# A nanobody against Ribonuclease Z

The starting design was a 113-residue nanobody set against a helix and a short strand of Ribonuclease Z from a Flavobacteriales bacterium.

Target sequence: MKIEHSENFVIVKKDTNQLENFIISLETKINNQLRDKNMIIDLLDFSELTSDLLKLFLKLIVICQKSNNSFVIVNNHINLNEVSDEMMVVPTIQEAKDIVEMEIIERELGM

Starting nanobody: DVQLQASGGGSVQAGGSLRLSCVASQNNIKFFFVGWYRQVPGSQRERVALIYKTRTLYAGSVEGRFTISRDNAKNSIYLQMNNLKPEDSAVYYCRATNNEEYWGQGTQVTVSS

Predicted structure:
Amino acid sequence: MKIEHSENFVIVKKDTNQLENFIISLETKINNQLRDKNMIIDLLDFSELTSDLLKLFLKLIVICQKSNNSFVIVNNHINLNEVSDEMMVVPTIQEAKDIVEMEIIERELGM
Amino acid sequence: DVQLQASGGGSVQAGGSLRLSCVASQNNIKFFFVGWYRQVPGSQRERVALIYKTRTLYAGSVEGRFTISRDNAKNSIYLQMNNLKPEDSAVYYCRATNNEEYWGQGTQVTVSS
Repeated sequence: MKIEHSENFVIVKKDTNQLENFIISLETKINNQLRDKNMIIDLLDFSELTSDLLKLFLKLIVICQKSNNSFVIVNNHINLNEVSDEMMVVPTIQEAKDIVEMEIIERELGM
Repeated sequence: DVQLQASGGGSVQAGGSLRLSCVASQNNIKFFFVGWYRQVPGSQRERVALIYKTRTLYAGSVEGRFTISRDNAKNSIYLQMNNLKPEDSAVYYCRATNNEEYWGQGTQVTVSS
């Protein structure tokens, strides 16, 4: 996995590993090196992403929600009609950044 | 080929209100991310208000004063702007996204003190 740090978030790009292995590795980092970070998960190279496969992220989403951190998935191949409401999936990195930065502001205002 | 048409801008005194509208040219297109952005000449566009599914998000500078909404039956996105301030003066752009990104042409808002 490839990690890019910014002031308000980290971008984690899936490598060529299988999705389950990526998620296990990501969970380990979220609990350790990336604790309390707002997360953008770059899956743009994963054209086989389905709504069922997205459910593998639900545990990680709950971890980030409990620490008041954003968790946004980026993929432009999935049918967004099939994505559940508890998942934040957007088609571009810029949209993910927009959401994270506005969520930070919302949290600062005491939402 | 989808086009977004923004309208509703104008000049208003500080404390006044305006309602921006953004209409998509096609009825059968579903957008999952919609928003309003604004730009002052010489600056980058800044985020004003977003809708993603059932979530609404606002910039801190407009919270409590602006309301974003949408009407899927009319393929329209709205921005109700209340208690306008001179610093709200800008060109306002609507944005809508499904698997592709679309921008409106902009509508000018000018707030005089």

Residues are numbered sequentially along each chain, without an antibody numbering scheme. All structures and effects on binding described here came from computation, not from experiment.

The binder's framework residues Y37 and R47, with CDR2 residues L50, R55 and L57, lay along the target helix bearing D98, E101, M102, E103 and E106. Its Y52 rested on the target strand, M88 to V90. CDR1 reached the target's L80, N81 and I99, and CDR3 met N76, P91, E95 and D98. Each variant was made from the current lead, initially this design, and compared with it.

## The target strand and neighboring loops

Variant 1 paired Y52->L in CDR2 with T97->I in CDR3 and was expected to reduce affinity. The binder's Y52 had packed against the target strand and hydrogen-bonded to the V89 backbone, while T97 had hydrogen-bonded to target E95. Neither new side chain can form such bonds, though the variant could not be placed reliably enough to show its contacts.

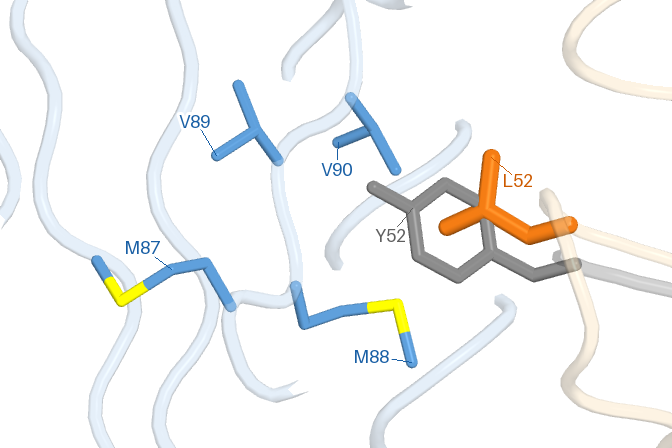
Y52->L beside target M87 to V90, with the old side chain gray, the new one orange and target residues blue. Only one of the repeated predictions is pictured each time, with dashes for its possible hydrogen bonds; the text follows the consensus of the predictions, so the two can differ.

Y58->L in CDR2 and N99->L in CDR3, combined in variant 2, were predicted to destabilize the complex. The binder's Y58 had only grazed target M102 and I105, whereas N99 had hydrogen-bonded to the N76 backbone. Losing that polar group may have mattered, but the binding geometry was uncertain.

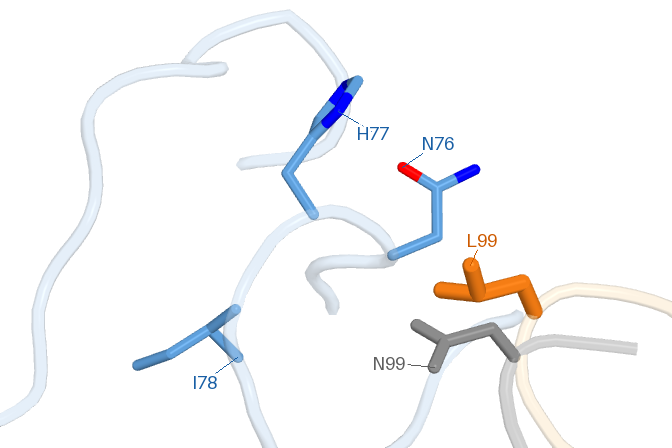
N99->L near target N76, H77 and I78.

Variant 3 joined K30->R in CDR1 to Y52->S, and affinity was expected to fall. No dependable structure emerged. Arginine could in principle preserve the lysine's hydrogen bond to target N81, but serine is far too small to cover the strand as tyrosine had.

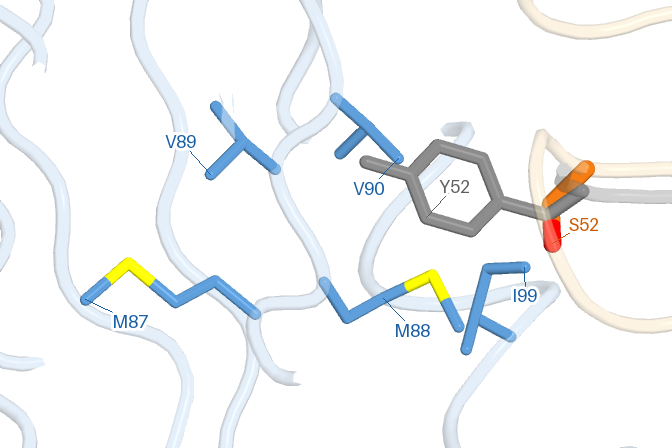
Y52->S against target M87 to V90 and I99.

## CDR3 and the start of the target helix

Two CDR3 substitutions, T97->S and N98->V, made up variant 4 and were expected to enhance affinity. Serine kept the hydrogen bond to target E95 with less packing, and valine, like the asparagine, only brushed target L80 and P91. The binder's framework E63 also gained contact with target M111. These shifts did not clearly explain the gain, and both substitutions entered the current lead.

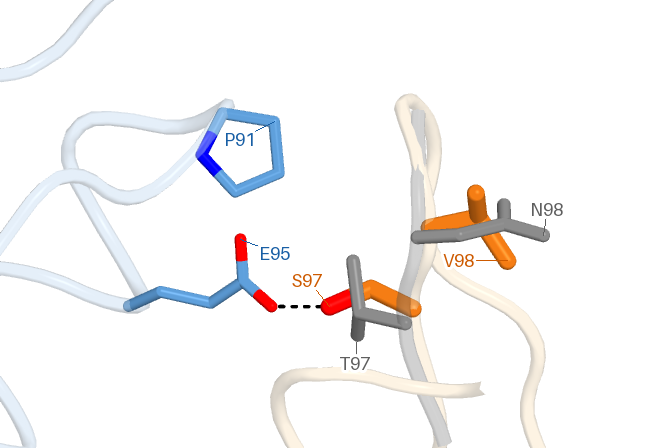
T97->S and N98->V beside target P91 and E95.

In variant 5, R95->H in CDR3 was predicted to stabilize the complex. Histidine gave up arginine's salt bridge to target D98 but still packed against E95 and added a hydrogen bond to it. The binder's N99 now packed on target N76 and bonded to the backbones of N76 and I78, suggesting that the shorter side chain let the loop settle closer. This became the current lead.

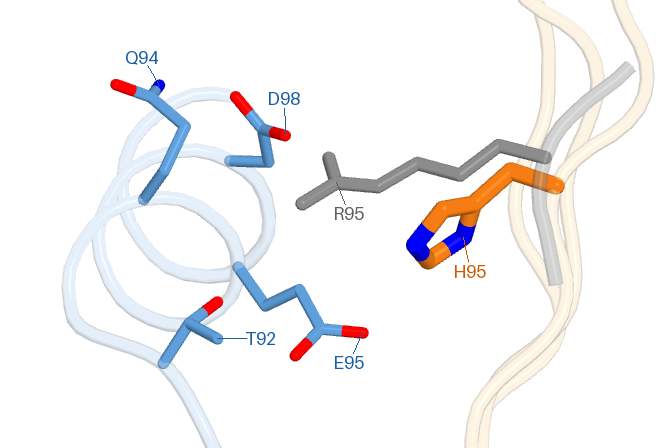
R95->H among target T92, Q94, E95 and D98.

## CDR2 and the rim of the interface

Variant 6 changed adjacent CDR2 residues, Y52->M and K53->W, and was expected to reduce affinity sharply. The binder's K53 had formed a salt bridge with target D85 and hydrogen bonds to the V83 and S84 backbones. Tryptophan lacks that charge and methionine lacks the ring that lay on the strand, and the pair left no credible binding arrangement.

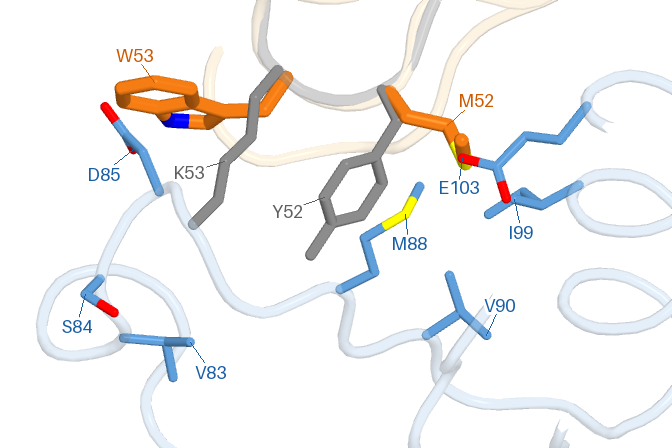
Y52->M and K53->W, laid onto the earlier design's pose, near target V83 to D85, M88 and V90.

K53->R with the CDR3 substitution E101->N, variant 7, was predicted to destabilize the complex. Arginine kept the salt bridge to target D85 and bonded to the L80 and V83 backbones. The binder's E101 had packed on target T92 and E95, despite sharing a charge with the latter. Asparagine removed that repulsion but hardly reached either residue, and binder N99 stopped packing on N76, so lost packing may have outweighed the relief.

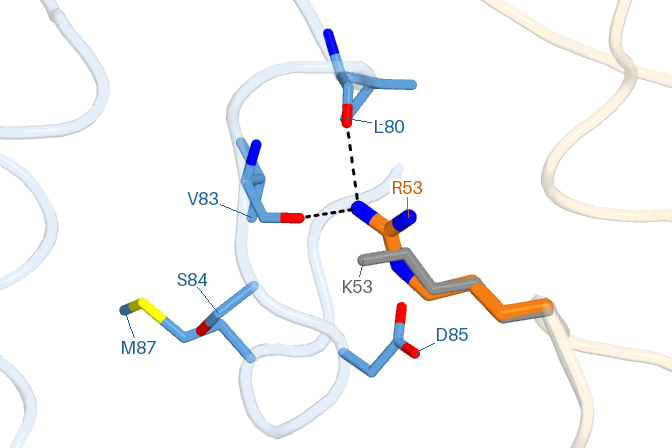
K53->R near target L80, V83 and D85.

Variant 8 carried K30->E alone and was expected to reduce affinity. Both old and new side chains made only glancing contact with target N81, while binder E101 lost its packing on target E95. The local contacts offered little explanation.

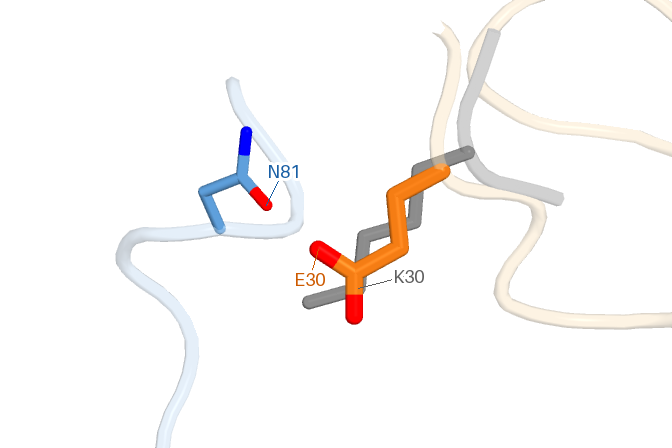
K30->E beside target N81.

For variant 9, with H95->R and N99->S in CDR3, the prediction was a much less stable complex. Arginine formed salt bridges with target E95 and D98 and a hydrogen bond to T92. However, serine lost the asparagine's backbone bonds to target N76 and I78, and binder E101 no longer packed on E95. Added salt bridges evidently did not guarantee a better overall fit.

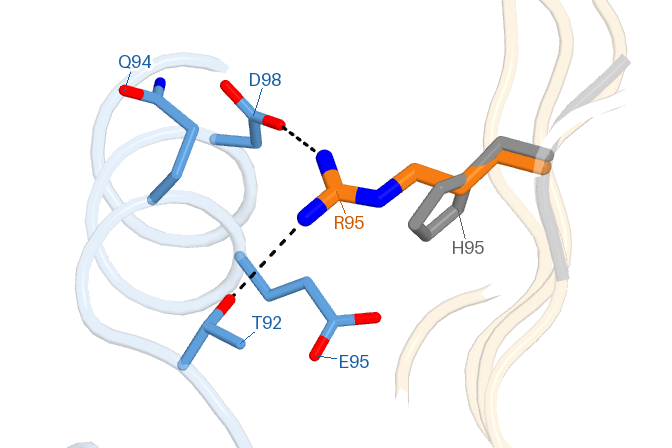
H95->R among target T92, Q94, E95 and D98.

## The strand and flanking surfaces

Y52->N, alone in variant 10, was expected to reduce affinity greatly. Asparagine can form hydrogen bonds, but probably could not both reach the target's V89 backbone and cover M88 and V90. Its placement remained unresolved.

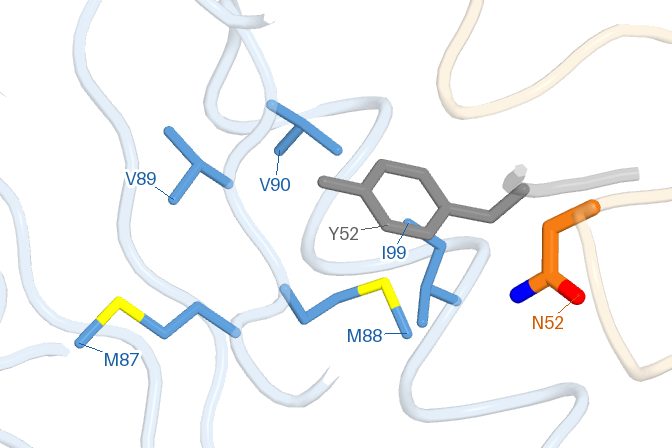
Y52->N facing target M87 to V90 and I99.

Variant 11 isolated Y52->M, which was predicted to destabilize the complex severely. Again there was no trustworthy structure, so this substitution was sufficient to account for variant 6. Hydrophobicity alone seemed a poor replacement for tyrosine's flat ring and hydroxyl.

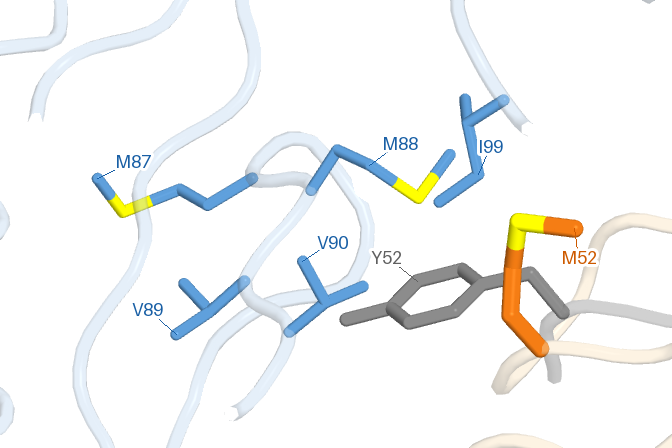
Y52->M facing target M87 to V90 and I99.

With Y58->F and N99->L together in variant 12, a large drop in affinity was expected. Phenylalanine removed only a hydroxyl from a marginal binder residue, whereas leucine could not reproduce the side-chain hydrogen bonding of N99 near target N76 and I78. The variant had no well-defined position on the target.

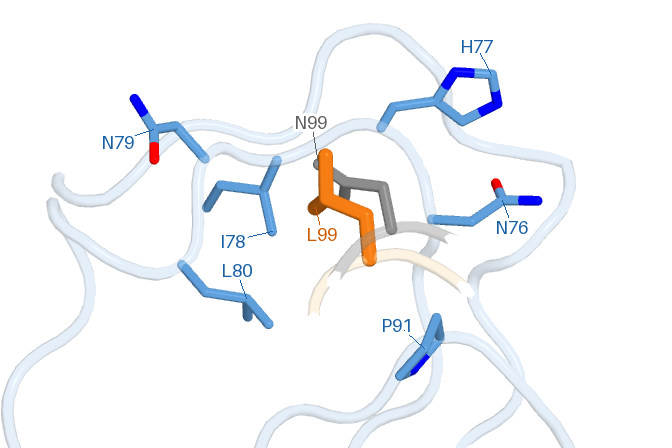
N99->L near target N76 to L80 and P91.

Variant 13, Y52->I plus S97->Y, was predicted to destabilize the complex strongly. It took the aromatic ring off the target strand and put a bulky one where a small serine had bonded to target E95. Either change could explain why no convincing arrangement was found.

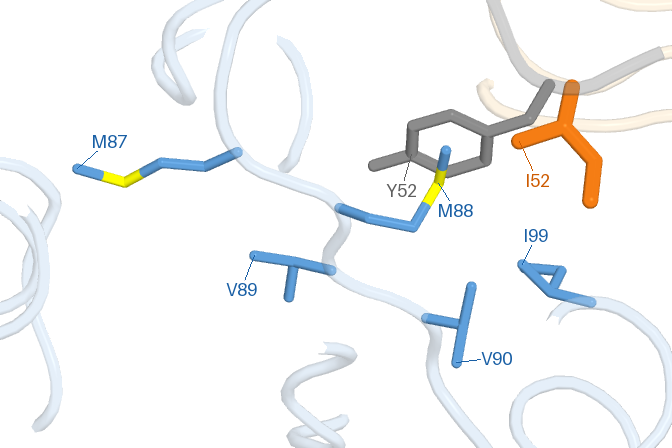
Y52->I beside target M87 to V90 and I99.

F32->W in CDR1 and L57->I in CDR2 formed variant 14, whose expected affinity was far lower. The binder's F32 had packed on target L80 and N81, and L57 on M102, E103 and E106. A larger ring or a shifted branch point may have spoiled a close fit, but without a reliable structure the cause stayed open.

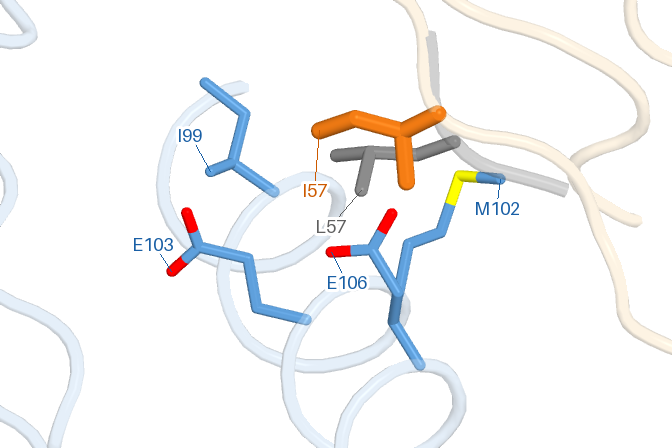
L57->I against target I99, M102, E103 and E106.

Variant 15 took Y58->F by itself and was expected to leave affinity about unchanged. Either ring merely skimmed target M102 and I105. This pointed to N99->L as the main problem in variant 12, and the current lead stayed as it was.

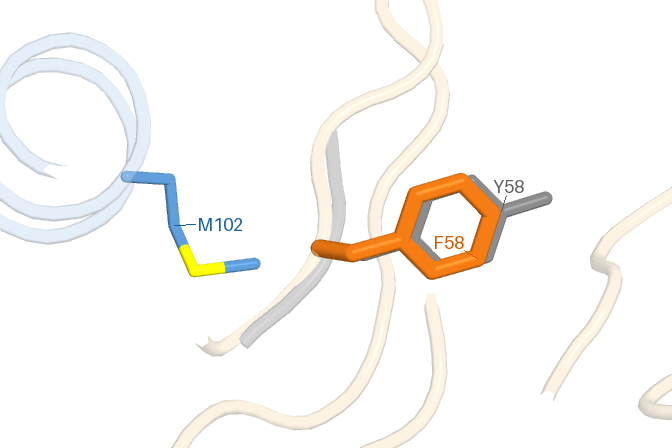
Y58->F near target M102.

## The helix face and CDR1

In variant 16, the CDR1 substitutions F33->L and V34->A were predicted to stabilize the complex. Leucine retained packing on target E95 and I99 and added V90, while position 34 made no lasting target contact in either form. Binder L50 also gained contact with I99, although binder N99 lost its contacts with N76 and I78. Closer packing around target I99 may have compensated, and both substitutions were carried forward.

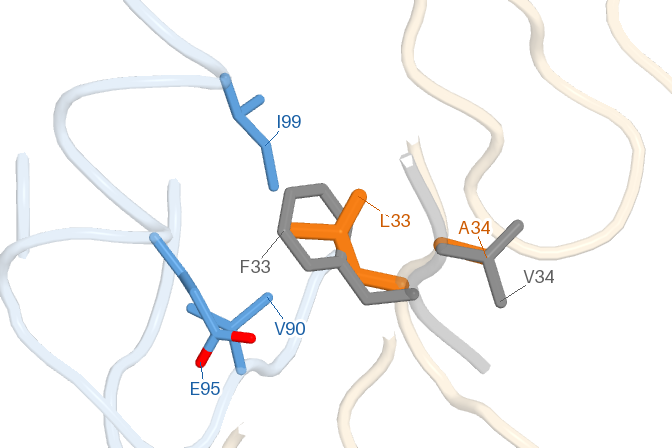
F33->L and V34->A near target V90, E95 and I99.

S97->I, variant 17, was expected to reduce affinity substantially. Serine had packed on target P91 and hydrogen-bonded to E95. Isoleucine adds bulk and has no hydroxyl, a plausible reason why the modelled complex became uncertain.

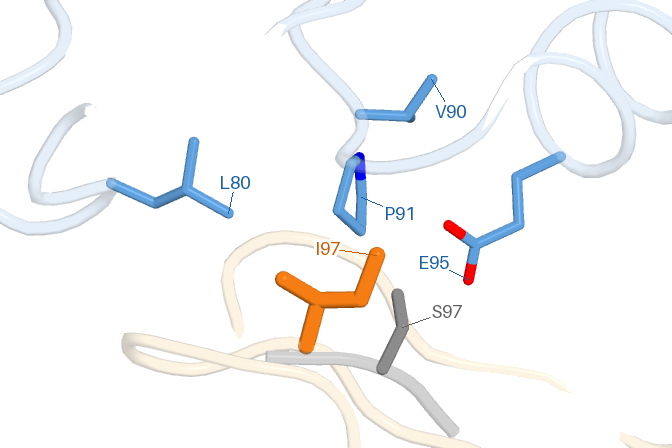
S97->I among target L80, V90, P91 and E95.

Variant 18 introduced L50->V in CDR2 and was predicted to destabilize the complex markedly. Leucine had packed on target D98, I99 and M102, but the shorter valine scarcely reached I99. Binder Y37 lost its packing on D98 and K53 its salt bridge to D85, and a new bridge from binder R47 to target E101 apparently could not make up for this.

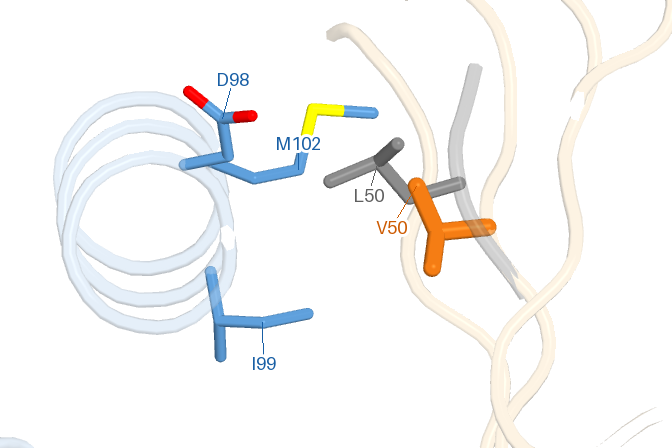
L50->V against target D98, I99 and M102.

K30->E, applied to the current lead as variant 19, was expected to enhance affinity and was kept. Glutamate packed against target L80, where lysine had only grazed N81. The background differed from that of variant 8 by F33->L and V34->A, which may have repositioned CDR1 enough to reverse the outcome.

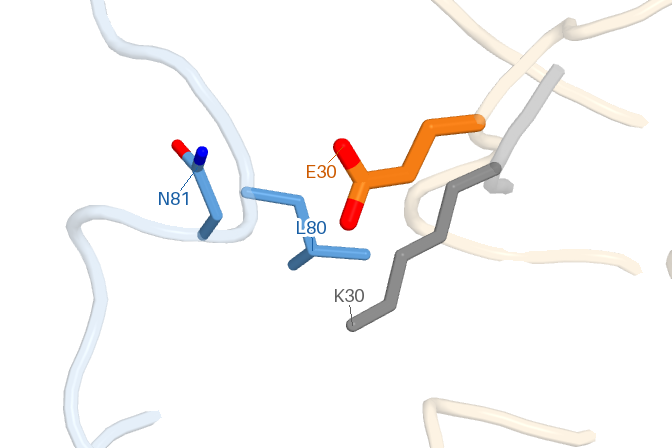
K30->E beside target L80 and N81.

## What the target wants

Variant 19 was the best design overall, combining K30->E, F33->L, V34->A, R95->H, T97->S and N98->V. Its interface was modelled with confidence, and its predicted affinity was far higher than at the start.

Final nanobody: DVQLQASGGGSVQAGGSLRLSCVASQNNIEFFLAGWYRQVPGSQRERVALIYKTRTLYAGSVEGRFTISRDNAKNSIYLQMNNLKPEDSAVYYCHASVNEEYWGQGTQVTVSS

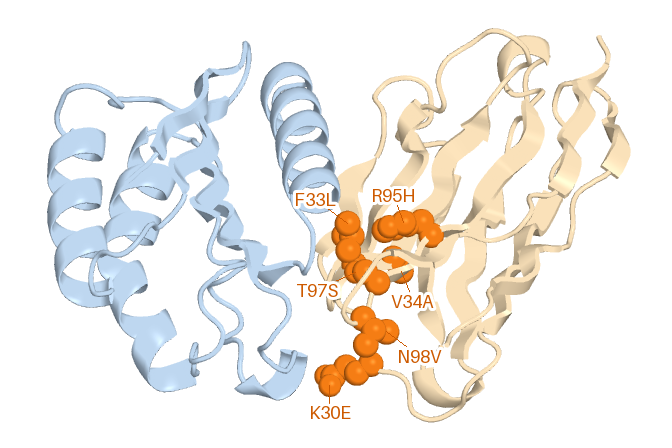
The final complex, with the target pale blue, the binder pale orange and side chains that differ from the start as orange spheres.

The predictions favored tyrosine at binder position 52, covering the target strand and bonding to its backbone, since every variant that replaced it fared worse. Around target I99 and M102, they favored leucines at binder positions 33, 50 and 57, with the clearest evidence at 50. Near target E95, they favored histidine at 95 and a small hydroxyl side chain at 97.

The modelled interface also retained binder Y37 and R47 at target D98, R55 at E103 and E106, K53 at D85 and F32 on L80, though none was tested alone. Binder position 58 tolerated losing its hydroxyl, and glutamate at 30 helped only with the remodelled CDR1. The predictions argued against removing the tyrosine at 52, shortening 50, or putting bulky hydrophobic side chains at 97 or 99.